# Reading a nanobody's interface with ribosomal protein bS16

We begin with a 125-residue nanobody that sits across a set of strands and a neighbouring helix on its target, the bacterial small ribosomal subunit protein bS16.

The starting nanobody: QVQLVESGGGSVQAGGSLRLSCAASGSIPIIPTIGWFRQAPGKEREGVAALLLVYDSAYYADSVKGRFTVSLDNAKNTVYLQMNSLKPEDTALYYCAARVTQDPGVPLERLFSYWGQGTQVTVSA

The target: MLKIRLRRVGAKNQPSYRVVVADARSPRDGRFVETIGHYNPRTDPPTVVIRPERAIYWLGQGAQPTKTAKRLLERTGILDMFQQVKAGASLEEVLAAAKEAEAKRLAEEAAAAEEVEEEAAPVPPEELPIAELGLSPRVVKALEEAELATAGDLLNLLAKGDAELLAVPGFGGKALEEVKEALRQRGLIEG

In silico complex, binder last:
């Protein structure tokens, strides 16, 4: 019976693993049929690489993944690909779809840099409600009682200096810094 | 860990060619994707090409299709970017980068974990 399992490599207290296909009768650190990937939990993000075509081939030959190897096969999407093959899709078609999905992710990375800048302002600052700034409820209540409804209202007062906000009843220096930090995190004032 | 070292940058006139190299080394025996990125002064960094190594496939941005070709030399563990018909707008600092995980839960901004220091390409009119 063939298994898909982890073979430990790496230094003491610095575990790293190869994902291997081996006979169940073989010692864990003995002979193996093929190395199909590797796993390093210590990197950020963790390194998880499994060759999809090789993994699907061995799963189709009846190789049984250990609990840990199965979780890696799930995280990489390879088990989903194998289920498609079991349901009748050709391996070539499944691999082609995976290539296309990967290419789309690469294209989205380039486009996301520009789209994030555009989407960072879906609502003009004059219209952003104060309640959506992440301020404490006490600060929100004080601003609402002073009839300040939007981030635009806050920006207008700050442009005149801090004294206008400090004059708001129940609004002190801590509340002023809370407002400034919330606006700064949204890119509405400089740092 | 993965180390990436770019080379092959330089100055060339428009219409010329350059070949960039990205030598990969380290303790990771399988790298699923190596990509080429560039950043011009005052612009955001952009992806230009990639090798999807576990799929034996390549990706090209529209701006470089037909002019740039990526390839692998397995014996040297080196990825090449062949740049032909260069234009002044191709002037940039060029980086190679490695994706070392296939986990689809990794955010796009963390997709490439290892970066080279870059090599300058300058295309004069």
């Amino acid at each position: 019976m063939l298994k898909i399992r982890l073979r430990r490599v790496g230094a003491k207290n610095q575990p790293s693993y190869r994902v291997v296909v081996a006979d169940a009768r073989s010692p864990r650190d003995g002979r193996f049929v093929e190395t199909i990937g590797h796993y390093n939990p210590r990197t950020d993000p963790p390194t998880v690489v499994i060759r999809p075509e090789r993994a699907i081939y061995w799963l189709g030959q009846g190789a049984q993944p250990t609990k840990t190897a199965k979780r890696l096969l799930e995280r990489t999407g390879i088990l989903d690909m194998f289920q498609q093959v079991k349901a009748g899709a050709s391996l070539e078609e499944v691999l082609a779809a995976a290539k296309e999905a990967e290419a789309k992710r690469l294209a989205e990375e380039a486009a996301a840099a520009e789209e994030v800048e555009e989407e960072a302002a879906p609502v003009p600052p004059e219209e952003l409600p104060i309640a959506e700034l992440g301020l404490s409820p006490r600060v929100v209540k004080a601003l609402e009682e002073a009839e300040l409804a939007t981030a635009g209202d806050l920006l207008n007062l700050l442009a005149k200096g801090d004294a206008e906000l400090l004059a708001v009843p129940g609004f002190g220096g801590k509340a002023l810094e809370e407002v400034k930090e919330a606006l700064r995190q949204r890119g509405l004032i400089e740092g | 860990q993965v180390q990436l070292v770019e080379s092959g940058g330089g100055s060339v006139q428009a219409g010329g060619s350059l070949r960039l190299s990205c030598a990969a080394s380290g303790s990771i025996p399988i790298i699923p994707t190596i990509g080429w990125f560039r950043q011009a002064p005052g612009k955001e960094r952009e992806g230009v090409a990639a090798l999807l190594l576990v799929y034996d496939s390549a990706y090209y941005a529209d701006s470089v299709k037909g002019r740039f070709t990526v390839s692998l030399d397995n014996a040297k563990n080196t990825v090449y970017l062949q740049m032909n018909s260069l234009k002044p707008e191709d002037t940039a600092l060029y980086y190679c980068a490695a994706r070392v995980t296939q986990d689809p839960g990794v955010p796009l901004e963390r997709l490439f974990s290892y970066w080279g220091q870059g090599t300058q390409v300058t295309v004069s009119a």

All structures and binding effects here are computed estimates that experiments would have to confirm. Numbering runs sequentially along each chain, without an antibody scheme.

CDR1 rests on target His38 and Val49, while CDR2 reaches from target Pro52 to the helix bearing Lys99, Glu102 and Leu106. CDR3 pairs its backbone with target Val48 and forms salt bridges to target Asp44, Arg75 and Glu102. Each design is made from, and compared with, the best so far, which we call the parent sequence.

## 1. Ile30Asn and Gly105Ser

If Ile30Asn and Gly105Ser are introduced, the predicted verdict for binding is improvement. In CDR1, Ile30 lies against target Gly37, Val49 and Arg51, whereas asparagine sits against His38. Target Arg51 gains bonds to binder Leu53 and Asp56, perhaps because the isoleucine no longer obstructs it. Position 105 in CDR3 makes no steady contact either way. This design cannot separate the substitutions, and both go forward.

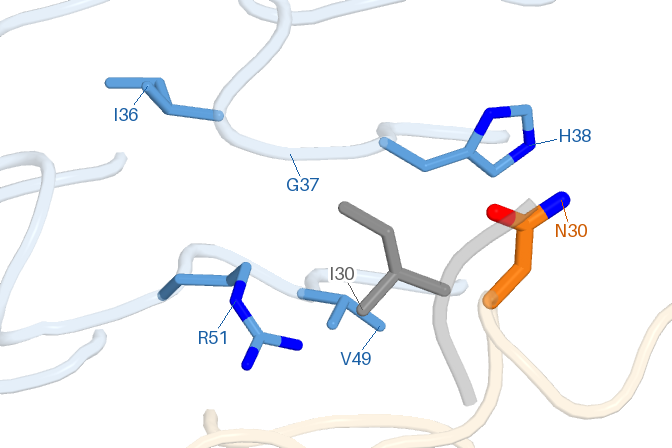
Ile30Asn near target His38, Val49 and Arg51, with the old side chain gray, the new one orange and target residues blue. Here and below, any dashes link polar atoms that lie close in one sampled model; the text counts only contacts that most of the models share.

## 2. Pro32Val

Next is the Pro32Val variant, whose modelled binding is stronger than that of the parent sequence. This CDR1 position touches target Val49 before and after, while binder Phe37 and Arg99 gain packing against target Leu106 and Glu102, respectively. Removing proline's backbone constraint may let the loop settle while preserving a small hydrophobic contact. We keep the valine.

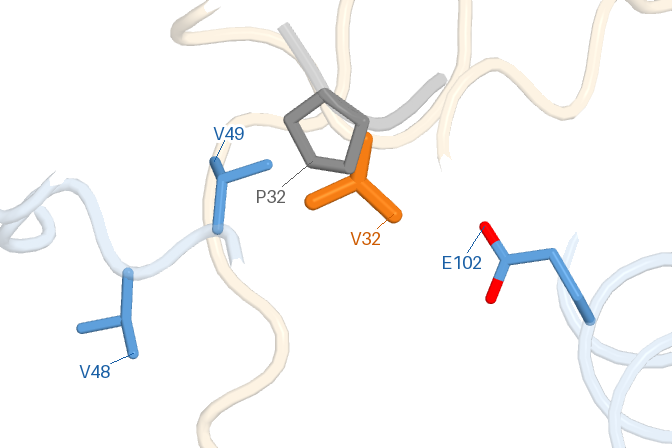
Pro32Val with target Val48, Val49 and Glu102.

## 3. Phe112Leu

Introducing Phe112Leu leaves the binder's predicted affinity about the same. The CDR3 phenylalanine reaches target Leu106 and Glu109, but leucine reaches only Glu109. New contacts from framework Gln39 and Arg45 to target Glu114 may offset the lost packing. The parent sequence stays as it is.

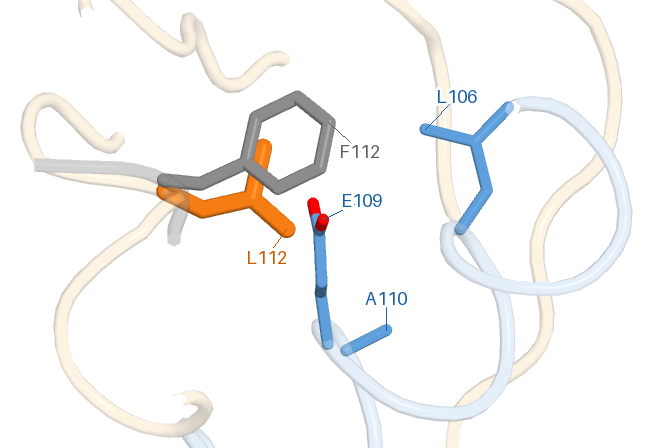
Phe112Leu beside target Leu106, Glu109 and Ala110.

## 4. Ala58Thr and Leu108Val

If we introduce Ala58Thr and Leu108Val, binding is expected to improve. Position 58 in CDR2 has no steady target contact in either form, and in CDR3 the smaller valine meets target Glu108 and Ala112 just as leucine does. Binder Tyr55 gains packing against target Glu102 as binder Arg99 loses it. The contacts offer no clear explanation, but both substitutions go forward.

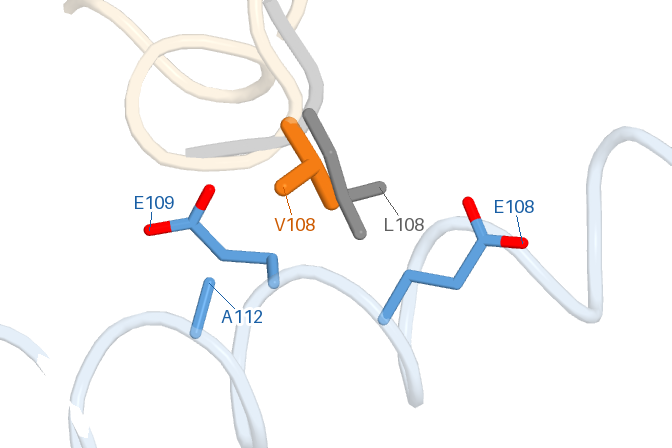
Leu108Val with target Glu108, Glu109 and Ala112.

## 5. Ala50Val and Val100Leu

Here we assess Ala50Val with Val100Leu, and computed binding is far weaker than that of the parent sequence. Ala50 in CDR2 fits against target Leu106. Valine only grazes it, and binder Phe37 and Tyr59 lose it too. In CDR3, Leu100 keeps the backbone bond to target Val48 and adds contact with Thr47. Extra bulk at either site may push the binder off the helix, and we keep neither.

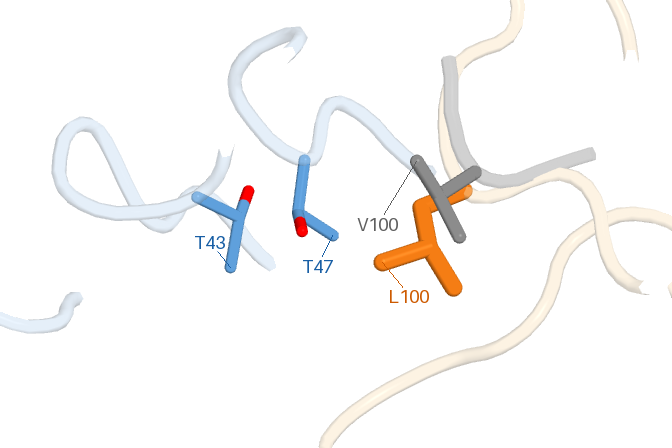
Val100Leu near target Thr43 and Thr47, with the old binder laid onto the new pose.

## 6. Tyr55Leu and Arg99Val

Introducing Tyr55Leu and Arg99Val lowers the predicted affinity. In CDR2, leucine retains the tyrosine's contacts with target Ala98, Lys99 and Glu102 but misses Pro52. In CDR3, valine gives up the arginine's salt bridge to target Glu102 and its packing against Arg105. Either loss could matter, and the pair is dropped.

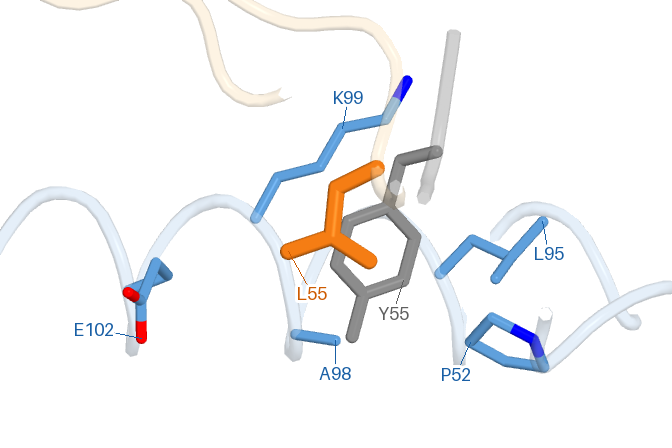
Tyr55Leu among target Pro52, Ala98, Lys99 and Glu102.

## 7. Tyr55Phe and Phe112Val

With Tyr55Phe and Phe112Val, the computed verdict for binding is impairment. Binder Phe55 preserves the tyrosine's packing, while Val112 loses target Arg105 and Leu106 and holds only Glu109. That suggests valine is too short here, although the missing hydroxyl at position 55 may also contribute. Neither goes forward.

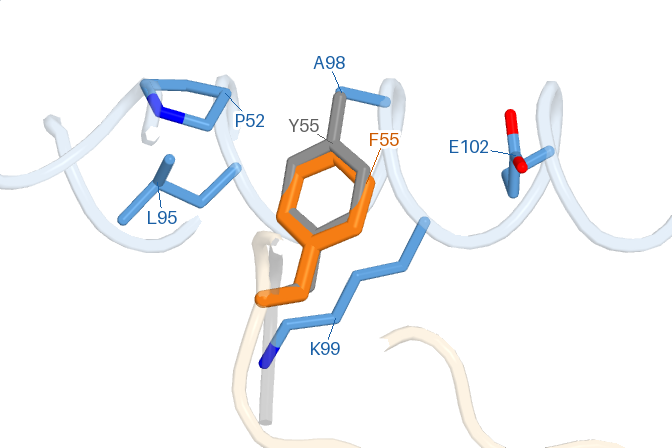
Tyr55Phe among target Pro52, Ala98, Lys99 and Glu102.

## 8. Val32Ile

Now consider Val32Ile, whose predicted binding is far weaker than that of the parent sequence. Both side chains touch target Val49, yet target Arg51 loses its bonds to binder Leu53 and Asp56, and binder Tyr55 leaves target Glu102. One added carbon in a tight space may be enough to displace CDR2. Valine stays.

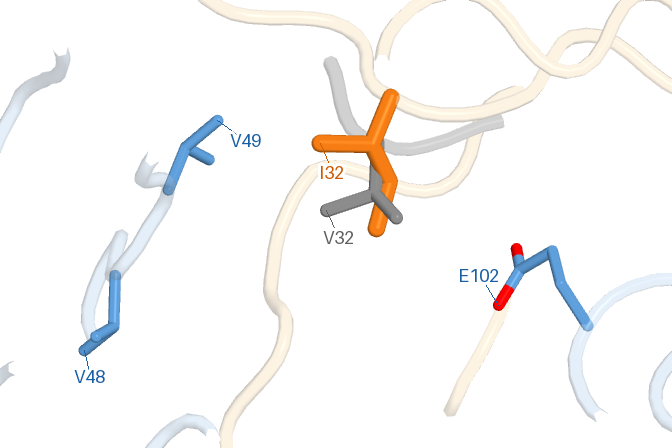
Val32Ile with target Val48, Val49 and Glu102.

## 9. Tyr55Arg and Ser57Tyr

Introducing Tyr55Arg and Ser57Tyr sharply lowers the expected affinity. In the parent sequence, both CDR2 residues lie against target Lys99. The variant cannot be placed reliably on the target, so we have no new contacts to read. A positive charge near that lysine and crowding by the new ring are plausible causes. We discard the pair.

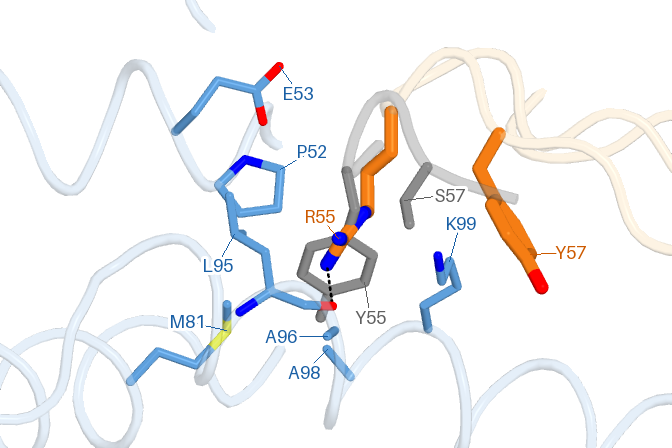
Tyr55Arg and Ser57Tyr with target residues including Pro52, Leu95, Ala98 and Lys99.

## 10. Asp56Leu

If Asp56Leu is introduced, binding is predicted to suffer. The CDR2 aspartate forms a salt bridge with target Arg51, whereas leucine finds no steady partner. The backbone bond from binder Leu53 to that arginine also disappears, suggesting that the charge pair helps position it. We retain aspartate.

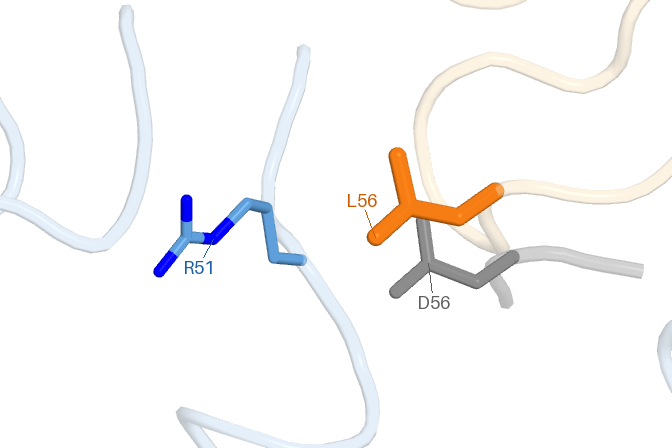
Asp56Leu beside target Arg51.

## 11. Ile28Leu

We turn to Ile28Leu, whose computed binding is stronger than that of the parent sequence. At this stage, neither side chain at this CDR1 position steadily touches the target, and binder Val108 actually loses contact with target Glu108. The contacts do not explain the gain. Leucine joins the parent sequence.

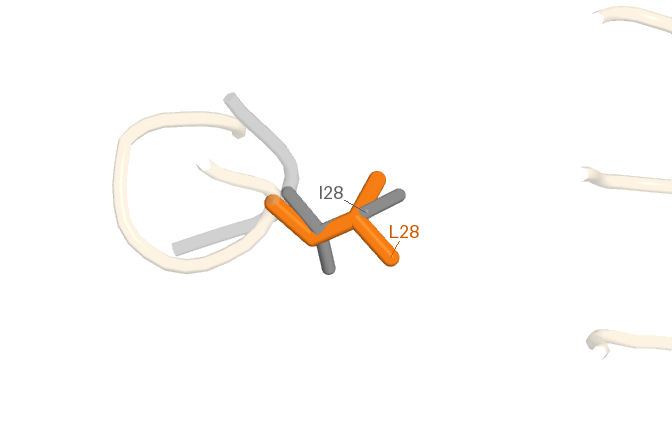
Ile28Leu, with no target residue close enough to be drawn.

## 12. Glu109Ala

Introducing Glu109Ala into the binder lowers its modelled affinity. This CDR3 glutamate only brushes the target's own Glu109 and Ala112, and alanine settles against that Ala112. However, binder Phe112 loses its packing against target Arg105 and its backbone bond to target Glu109. The glutamate may support the loop's shape, and it stays.

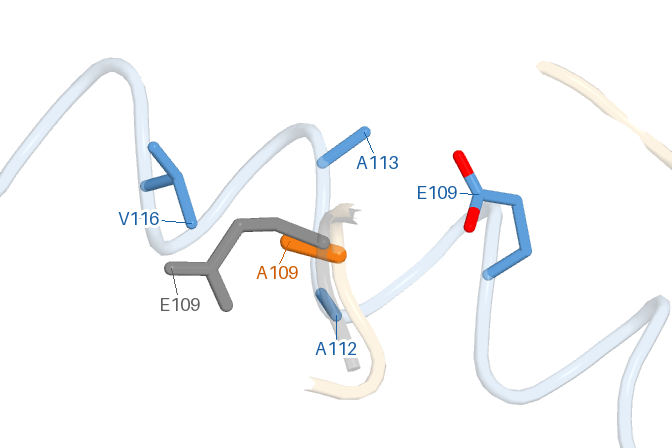
Binder Glu109Ala near target Glu109, Ala112, Ala113 and Val116.

## 13. Tyr59Asn and Arg99Glu

If we make Tyr59Asn and Arg99Glu, the expected verdict for binding is impairment. In CDR2, asparagine keeps target Ala103 but loses Leu106. At binder position 99, arginine pairs with target Glu102 while sitting near the like-charged Arg105. Glutamate reverses this, pairing with Arg105 and facing repulsion from Glu102. The cost could lie in that exchange or in lost packing, and neither substitution is kept.

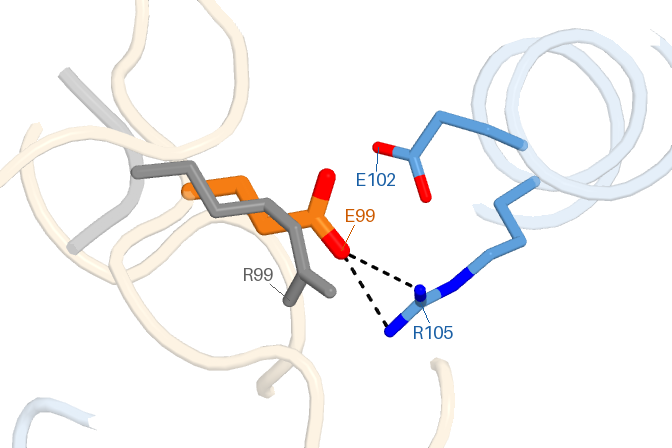
Arg99Glu with target Glu102 and Arg105.

## 14. Asn30Ile

The variant assessed here is Asn30Ile, and its predicted binding is weaker than that of the parent sequence. Isoleucine touches target His38 and Thr47 but cannot supply asparagine's side-chain hydrogen bond to His38. This lone reversal shows that asparagine contributes in the present background, plausibly through that bond. We keep Asn30.

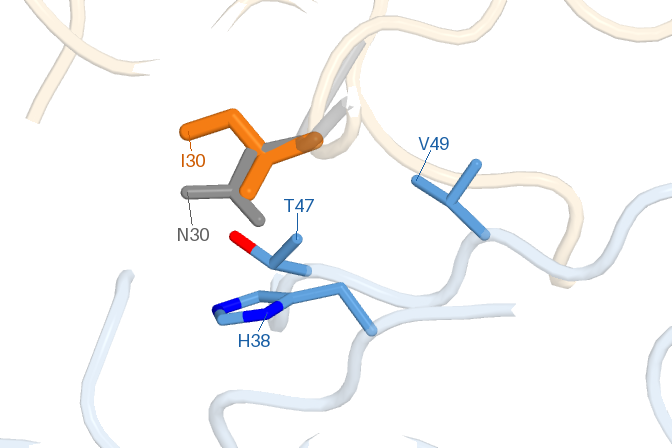
Asn30Ile near target His38, Thr47 and Val49.

## 15. Thr101Gly

Introducing Thr101Gly greatly lowers the computed affinity. The CDR3 threonine rests against target Pro45 and hydrogen-bonds to the backbone of Pro46. Glycine merely skims the adjoining strand, and binder Val100 loses its backbone bond to target Val48. Removing an anchor while adding flexibility probably loosens the strand pairing. Threonine stays.

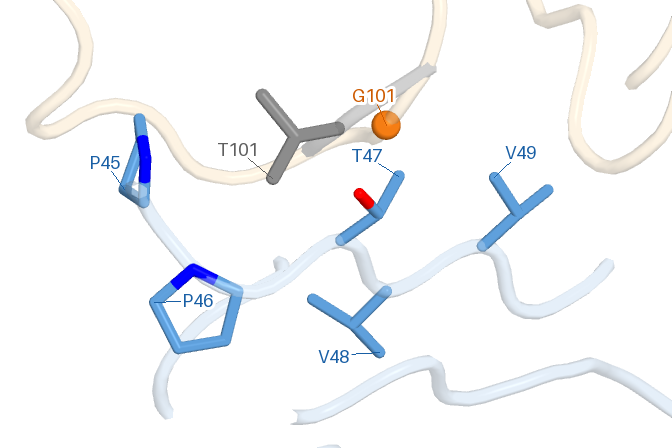
Thr101Gly alongside target Pro45 through Val49.

## 16. Thr33Trp

If Thr33Trp is introduced, the predicted verdict for binding is a large impairment. The CDR1 threonine hydrogen-bonds to target Glu102, and tryptophan trades that bond for contact with Leu106. Binder Pro29 also loses target His38, and binder Leu52 loses target Lys99, as though the large ring shifts the interface. The parent sequence is unchanged.

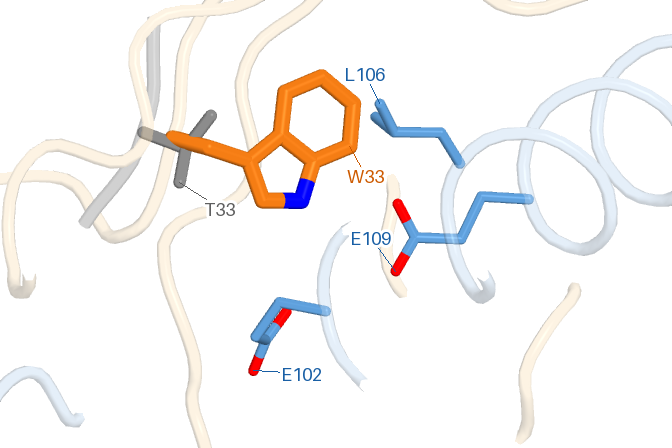
Thr33Trp with target Glu102, Leu106 and Glu109.

## 17. Ser57Tyr

Here we assess Ser57Tyr alone, and its modelled binding is weaker than that of the parent sequence. Both residues touch target Lys99, but binder Tyr55 and Arg99 lose packing against target Glu102 and Arg105, respectively, perhaps through crowding. The loss is milder than in design 9, suggesting that Tyr55Arg adds to the damage there, although the parent sequences differ at position 28. Serine stays.

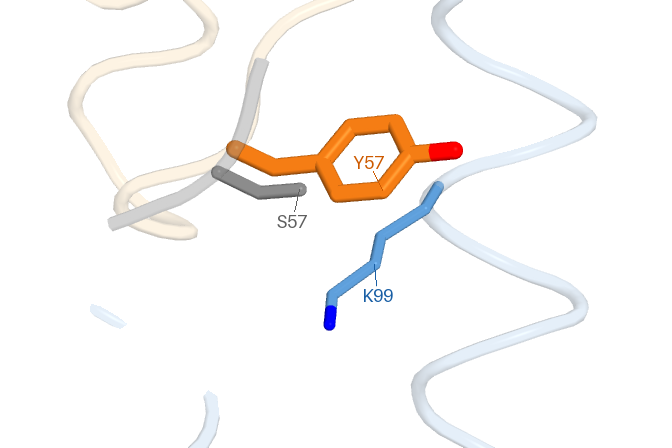
Ser57Tyr beside target Lys99.

## What this target wants from a binder

The best sequence overall is that of design 11: QVQLVESGGGSVQAGGSLRLSCAASGSLPNIVTIGWFRQAPGKEREGVAALLLVYDSTYYADSVKGRFTVSLDNAKNTVYLQMNSLKPEDTALYYCAARVTQDPSVPVERLFSYWGQGTQVTVSA

It carries Ile28Leu, Ile30Asn, Pro32Val, Ala58Thr, Gly105Ser and Leu108Val. It is predicted to bind far better than the starting nanobody, and its interface is modelled with confidence.

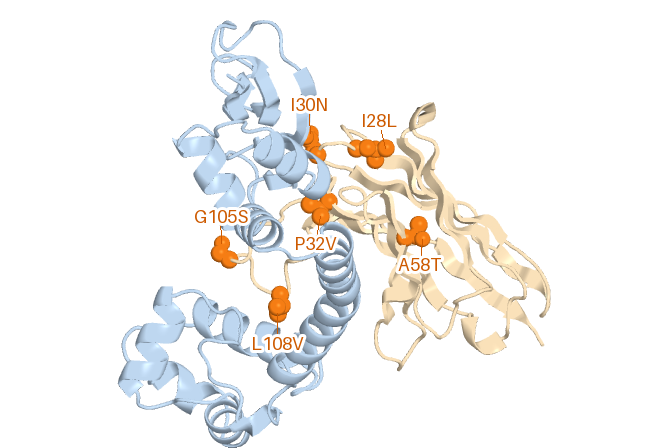
The final complex, with the target pale blue, the binder pale orange and side chains that differ from the start as orange spheres.

Along the target's strands, the predictions favor hydrogen bonds and a close fit. The binder offers Asn30 to target His38, a compact Val32 to Val49, and an acidic Asp56 to Arg51. Its Thr101 holds the backbone of target Pro46, while its Val100 and Gln102 pair with target Val48. Salt bridges from binder Asp103 and Arg110 to target Arg75 and Asp44 persist, though no substitution tests them.

Along the helix, the predictions favor a small, polar binder Thr33 facing target Glu102 and a small Ser57 beside target Lys99. Binder Ala50, Tyr59 and Phe112 surround target Leu106, binder Tyr55 spans target Pro52 and the helix, and binder Arg99 pairs with target Glu102. Evidence for these five comes mostly from paired substitutions, and leucine appears tolerable at 112. Binder Leu28 and Glu109 are also preferred, despite little direct contact.

Above all, the predictions argue against adding bulk at binder positions 32, 33 and 57, and against stripping the polar side chains from positions 30, 56 and 101.